Designing a minibinder for thiamine biosynthesis protein ThiS

The target is ThiS from Actinomycetota: MPVVRLHGPLRKLAGGGEHRLDGATVVDLLGALERARPAVAGWILDERGHVRRHLNVFVAGDYAEEDTPVADGDRVDVLQSISGGD

The starting minibinder is: LRELIEIWKEAAKLNKDEAIPLFEKYLKKYQAMPESDTSTTMVYALRNGVKALKEGKSFKFVMLGKDGVYYNFIVRADPGEEPKVELRIEQ

This is the structural model for those sequences.
């Protein structure tokens, strides 16, 4: 199974940093996460099912798009980086 | 965010051969730090920036500031040109 690692505010909202889920692509995997963790529903995918612009997703440490295939044992990191805005 | 902005601004003044060692210096710094939201962010941005420069591929890392402003940390690789580093700020 792939492992989704949530960072920042999403980690707290989902009740944990690591989630083992099934999905063939990044967007499929993140949809499964939203279904498994209703508290994050709508924070990752927009109303049309696309990964929100301010999220950076990485598969095995490499920048990935929402249609990127995900293999068993891959680590998928979702980063929502919000600066202090200074 | 501020440190990443300064790194990208400095790299934007450099060609790829000069920017790669700059990114690698900061990458090593953050890789040596305990894993945190900040160090993970810096590692992924810098690692993928180095990869993009070395491979001649485009890369964009997006951060949203508390001011509601998007900061785009870019390596742009137009066909037939050397990759170059850019910072683009959207309001």
């Amino acid at each position: 199974m792939p492992v989704v690692r949530l960072h920042g505010p999403l980690r707290k909202l989902a009740g944990g940093g690591e989630h083992r889920l099934d999905g063939a692509t990044v967007v499929d995997l993140l949809g499964a996460l939203e279904r498994a963790r209703p508290a994050v529903a709508g924070w990752i995918l927009d109303e049309r099912g696309h990964v929100r612009r301010h999220l950076n997703v990485f598969v095995a440490g490499d920048y990935a798009e929402e249609d990127t295939p995900v293999a068993d044992g891959d680590r998928v990191d979702v980063l929502q980086s919000i600066s202090g805005g200074d | 965010l501020r440190e990443l902005i300064e790194i990208w601004k400095e790299a934007a003044k450099l060609n790829k051969d000069e920017a790669i060692p700059l990114f690698e210096k900061y990458l090593k710094k953050y890789q040596a730090m305990p894993e945190s939201d900040t160090s993970t962010t810096m590692v992924y941005a810098l690692r993928n920036g180095v990869k993009a420069l070395k491979e001649g591929k485009s890369f964009k890392f997006v951060m949203l500031g508390k001011d509601g402003v998007y900061y785009n940390f870019i390596v742009r690789a137009d066909p037939g040109e050397e990759p170059k580093v850019e910072l683009r700020i959207e309001q």

All structures and effects on binding described here are computed predictions, not laboratory measurements.

1. What does E35Q do in a binder loop? Predicted affinity stays about level. E35 forms a salt bridge with the target's R5, while neutral glutamine makes no lasting contact, which suggests that this charge pair contributes little. The starting design remains the running best.

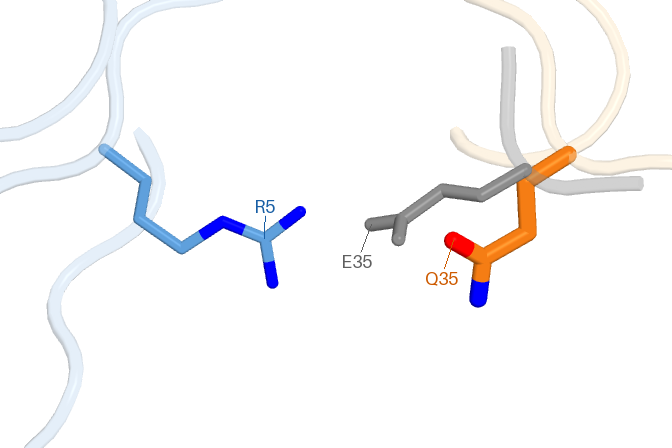
E35Q is shown beside target R5, with the old side chain gray, the new one orange and the target in blue. The close-ups each come from a single predicted structure, whose polar contacts are dashed; a bond that most other predictions lack is treated as absent in the text.

2. How do N48S, in the binder's third helix, and F61R, in its first strand, fare together? They bring a large predicted loss and are dropped. N48 lies against target F58 and hydrogen-bonds to the backbone of target G61 and Y63, while F61 rests on target N56 and F58. The altered binder cannot be placed reliably, so its contacts are unknown. Serine may be too short to reach the backbone, and arginine may put a charge on a nonpolar surface, but neither change is tested alone.

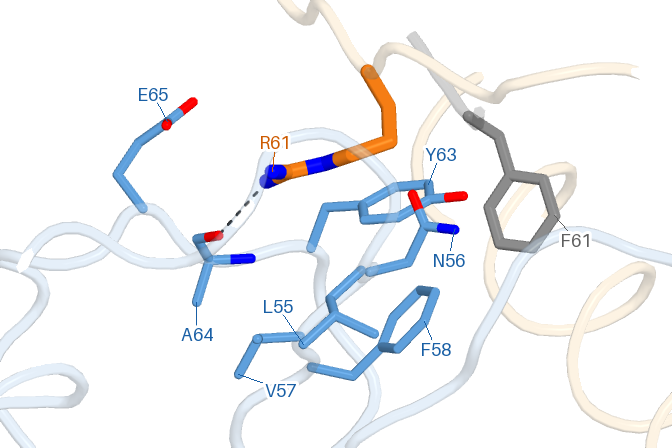
F61R is shown with target residues including N56, F58 and Y63.

3. What happens with R2H, near the binder's N-terminus, and G65S, in its first strand? The pair is predicted to boost binding, and both changes enter the running best. R2 hydrogen-bonds to the backbone of target D86, whereas H2 uses its own backbone to bond to that residue. Binder position 65 only grazes target S83 before and after. These small differences do not clearly explain the gain, and neither change can take the credit alone.

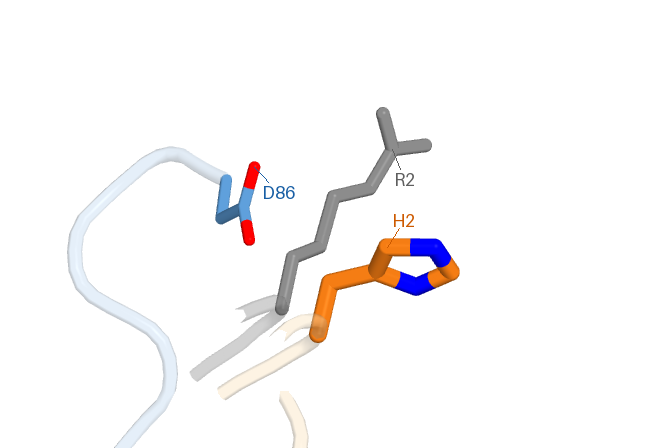
R2H is shown beside target D86.

4. Does Y44L in the binder's third helix make a difference? Yes, predicted affinity rises, and the change is kept. Tyrosine sits against target F58, D77 and L79 and hydrogen-bonds to D77. Leucine gives up that bond but packs against the same residues and target G61, while binder E35 gains a salt bridge to target R75. This patch seems to value a compact nonpolar fit over the tyrosine's hydroxyl.

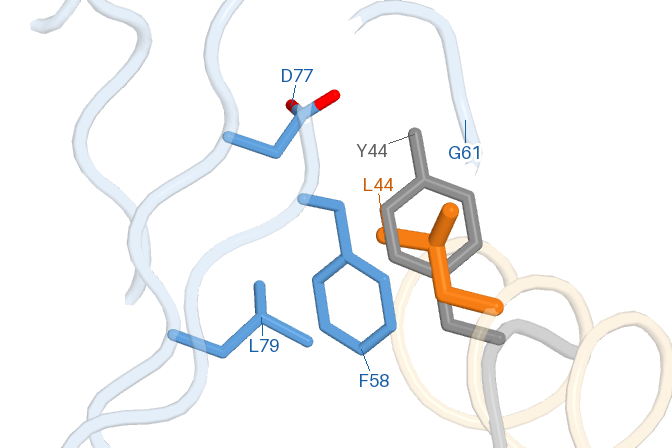
Y44L is shown among target F58, G61, D77 and L79.

5. What comes of S58N in a binder loop? The calculation is essentially indifferent, so S58 stays. Neither side chain makes a stable contact with the target, and exchanging one small polar group for another probably leaves the interface undisturbed.

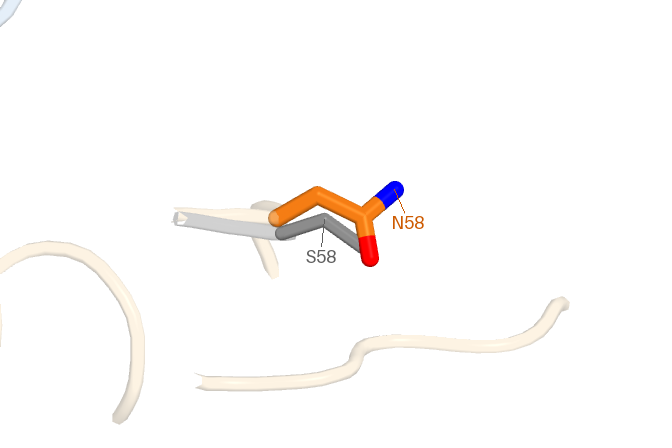
S58N is shown with no target residue near enough to draw.

6. How does the binder respond to L1S at its first residue? Predicted affinity increases sharply, and S1 joins the running best. Leucine leans on target S83, whereas serine hydrogen-bonds through its backbone to target D86. Binder M63 also gains packing against target I82. Since the new bond does not use the serine's hydroxyl, the benefit may come from removing bulk and letting the target's tail settle differently.

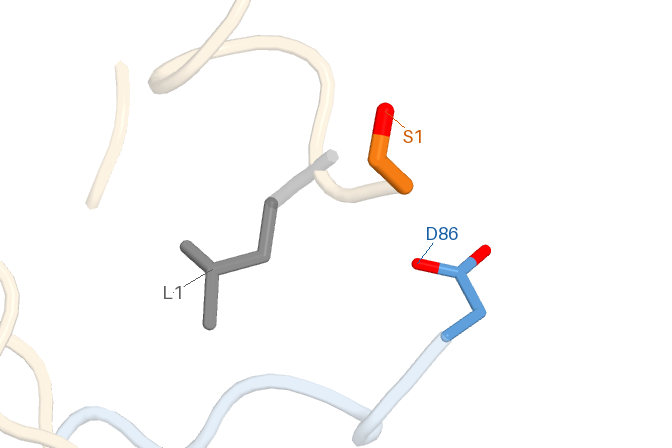
L1S is shown near target D86, with the old binder laid onto the new pose.

7. What is the effect of R47Y in the binder's third helix? Predicted binding is about the same, and R47 is retained. Arginine packs against target G61, hydrogen-bonds to its backbone and forms a salt bridge with target D62. Tyrosine merely brushes both residues. The arginine's contacts look useful, and it is not clear why losing them costs so little.

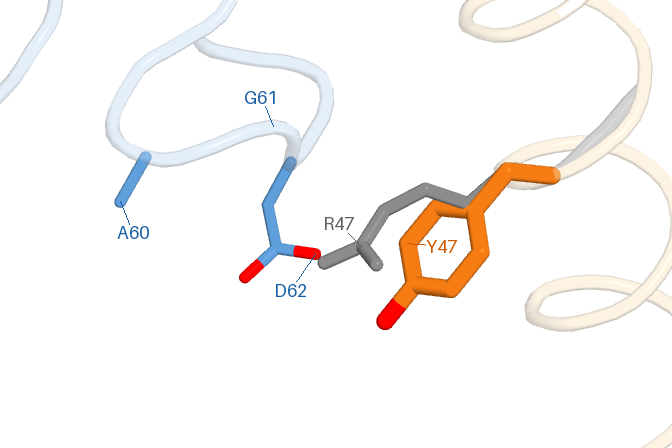
R47Y is shown with target A60, G61 and D62.

8. Does K60F in the binder's first strand shift the prediction? Not appreciably, and the running best stands. Lysine and phenylalanine both just skim target N56 and Y63. An aromatic ring generally helps when it is buried against something, and this position appears to offer little chance of that.

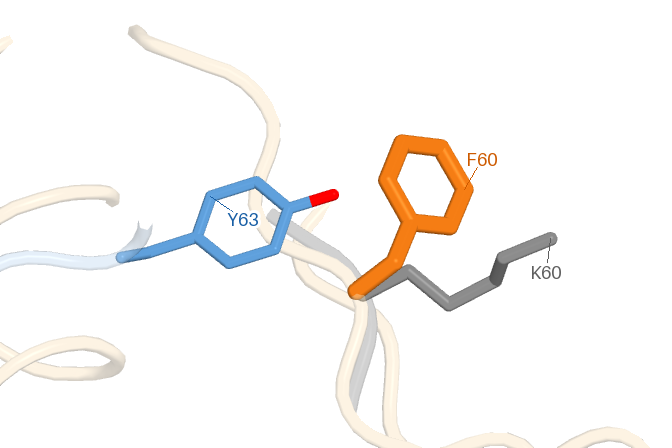
K60F is shown beside target Y63.

9. What follows from pairing E35D, in a binder loop, with Y70F, in the second strand? Predicted affinity holds steady, and neither change is kept. The shorter aspartate loses the salt bridges to target R5 and R75, while binder D37 gains packing against target H7. Phenylalanine lies on target R53 and H54 as tyrosine does, so that packing apparently needs no hydroxyl.

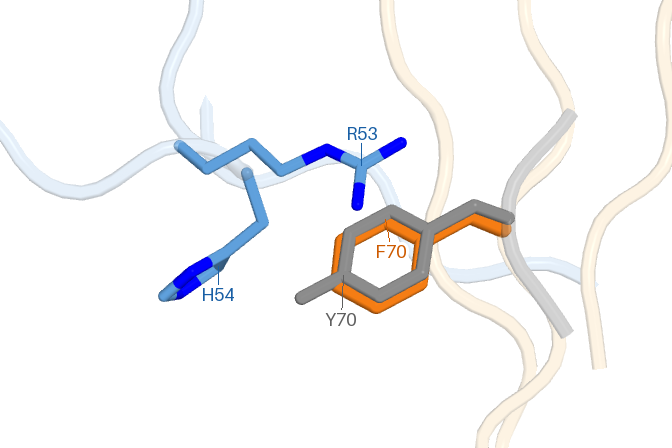
Y70F is shown with target R53 and H54.

10. And what does E35D do alone? It yields no clear predicted gain or loss, so E35 remains. The salt bridges to target R5 and R75 disappear again, presumably because aspartate has the charge but not the reach. Together with step 1, this suggests that they are dispensable.

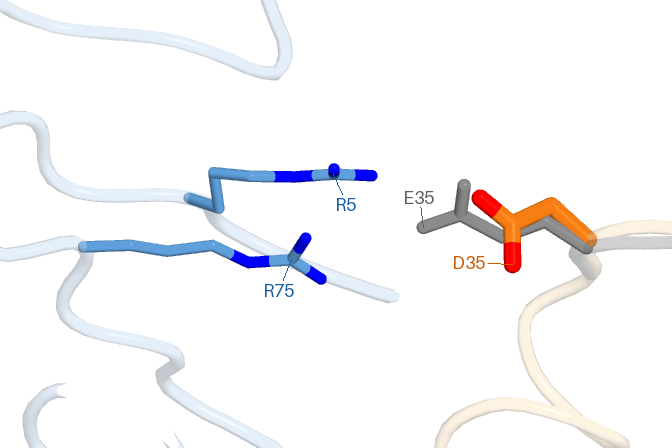
E35D is shown with target R5 and R75.

11. How do N72Y and E90I, in the binder's second and third strands, affect the design? They leave predicted binding much as it was and are not carried forward. N72 has only a glancing contact with target R53, while E90 forms a salt bridge with it. Neither replacement engages the target steadily, so this charge pair also looks optional, although the changes are not tested separately.

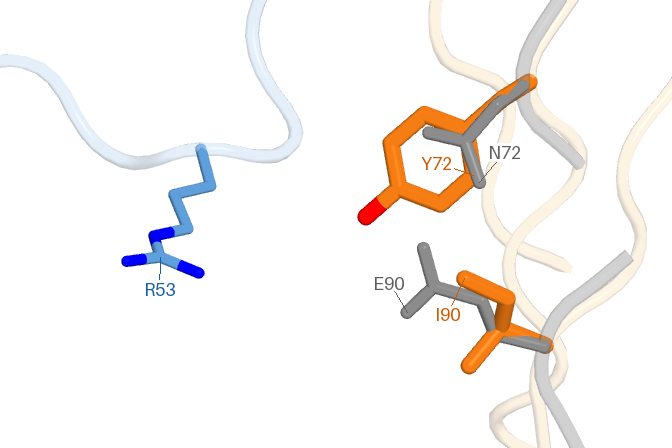
E90I and N72Y are shown near target R53.

12. Does K66T in a binder loop matter? Hardly, according to the calculation, and K66 stays. Both residues make the same backbone-to-backbone hydrogen bond with target S83. Such a bond uses no side-chain atoms, which probably explains the tolerance.

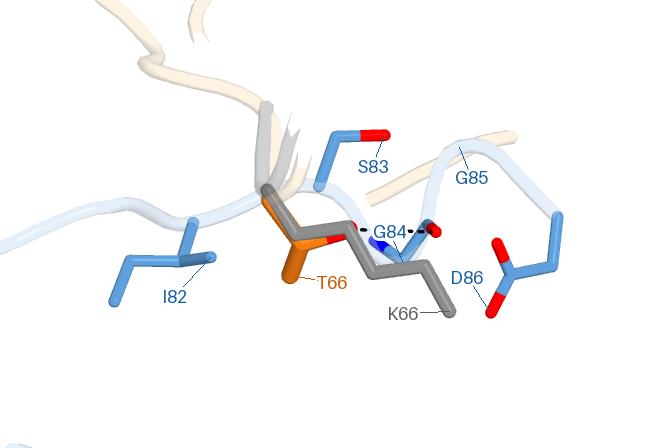
K66T is shown alongside the target's tail, from I82 to D86.

13. What results from L64R in the binder's first strand? Predicted affinity scarcely moves, and the running best keeps leucine. Arginine loses the leucine's packing against target H54 but preserves the main-chain hydrogen bonds to target S81 and S83. The backbone pairing seems to matter more here than the side chain.

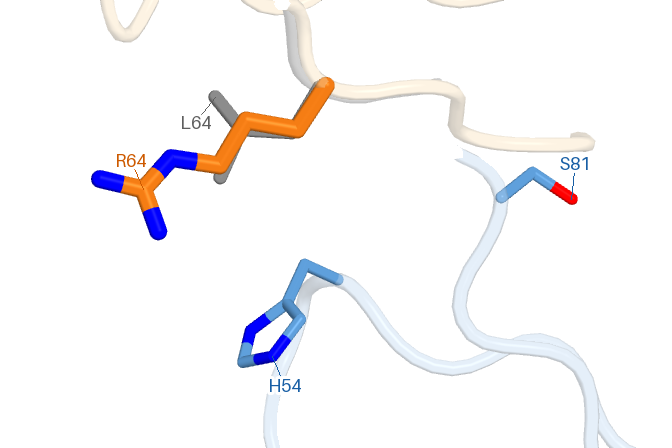
L64R is shown with target H54 and S81.

14. What about Y70A in the binder's second strand? It is neither favored nor disfavored by the calculation, and Y70 is retained. Removing the ring ends its packing against target R53 and H54, and binder E90 loses its salt bridge to R53. Elsewhere, binder D37 and T41 gain packing against target H7 and L79, respectively. Either those contacts compensate or the ring contributes little.

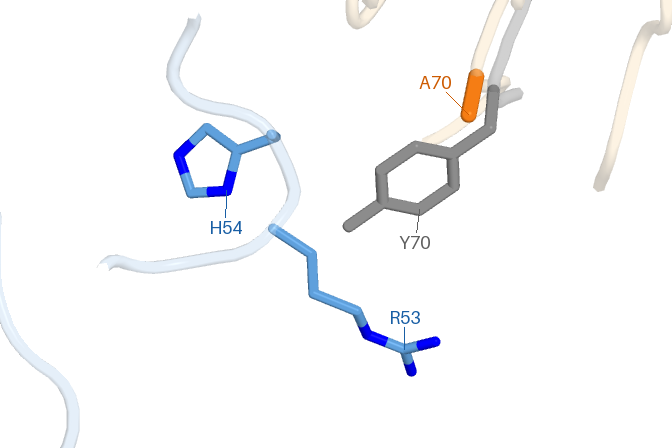
Y70A is shown beside target R53 and H54.

15. How does the charge reversal D37K in the binder's third helix turn out? It is predicted to diminish binding and is discarded. Aspartate hydrogen-bonds to the backbone of target G8 and forms a salt bridge with target R11. Lysine loses both interactions, instead lying against target G8 and D86 and bonding to the backbone of D86. A negative charge probably suits this spot better because R11 is positive.

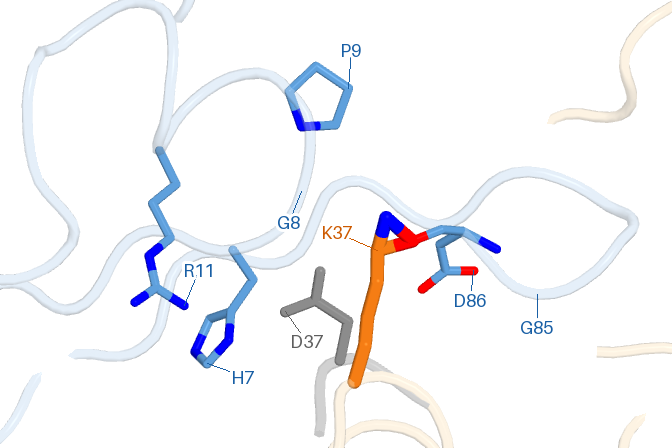
D37K is shown among target residues including H7, G8, R11 and D86.

16. What does F73L do in the binder's second strand? It gives a predicted gain and enters the running best. Neither residue has a persistent contact with the target. However, binder D37 gains packing against target H7, and binder T41 against target L79, while binder M63 loses its contact with target I82. The smaller side chain may adjust the binder's own fold, but the same new contacts appear in step 14 without a gain, so they do not fully explain the result.

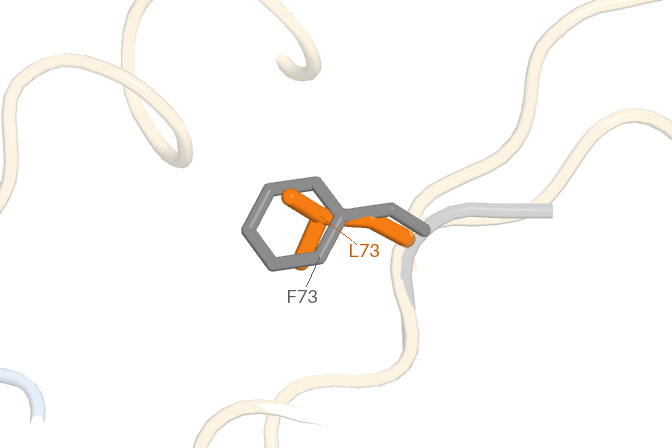
F73L is shown with no target residue close enough to draw.

The overall best design carries L1S, R2H, Y44L, G65S and F73L, has a confidently modelled interface and shows a large predicted gain over the start: SHELIEIWKEAAKLNKDEAIPLFEKYLKKYQAMPESDTSTTMVLALRNGVKALKEGKSFKFVMLSKDGVYYNLIVRADPGEEPKVELRIEQ

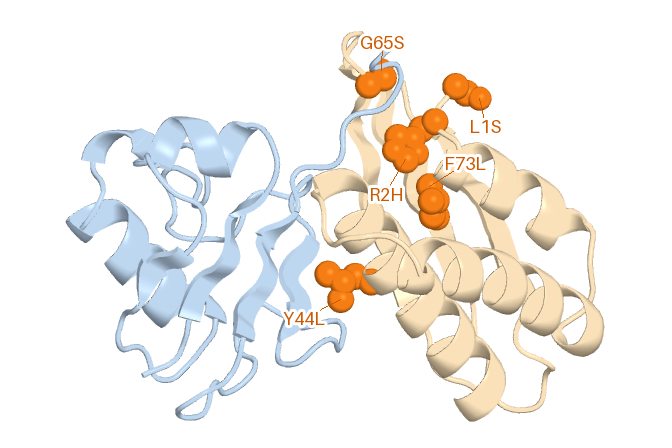
The whole final complex is shown with the target pale blue, the binder pale orange and the side chains that differ from the start as orange spheres.

What, then, does ThiS want from a binder? The predictions favor nonpolar cover over target F58 and L79, supplied by the binder's L44 and F61, with T41 alongside. Leucine is preferred to tyrosine at binder position 44. Next to this patch, the amide of binder N48 reaches the target backbone at G61 and Y63, while the acidic binder D37 suits target H7, G8 and R11. Binder position 64 holds target S81 and S83 through its backbone and accepts either leucine or arginine.

The calculation also favors serine over leucine at binder position 1, leucine over phenylalanine at 73, and H2 with S65 as a pair. These effects may be indirect, since S1, S65 and L73 make no firm target contact in the final model. The salt bridges from binder E35, R47 and E90 can each be lost at little predicted cost, and new aromatic rings at binder positions 47, 60 and 72 bring no evident benefit. What the predictions advise against is lysine at binder position 37, and shortening N48 while replacing the ring of F61 with a positive charge.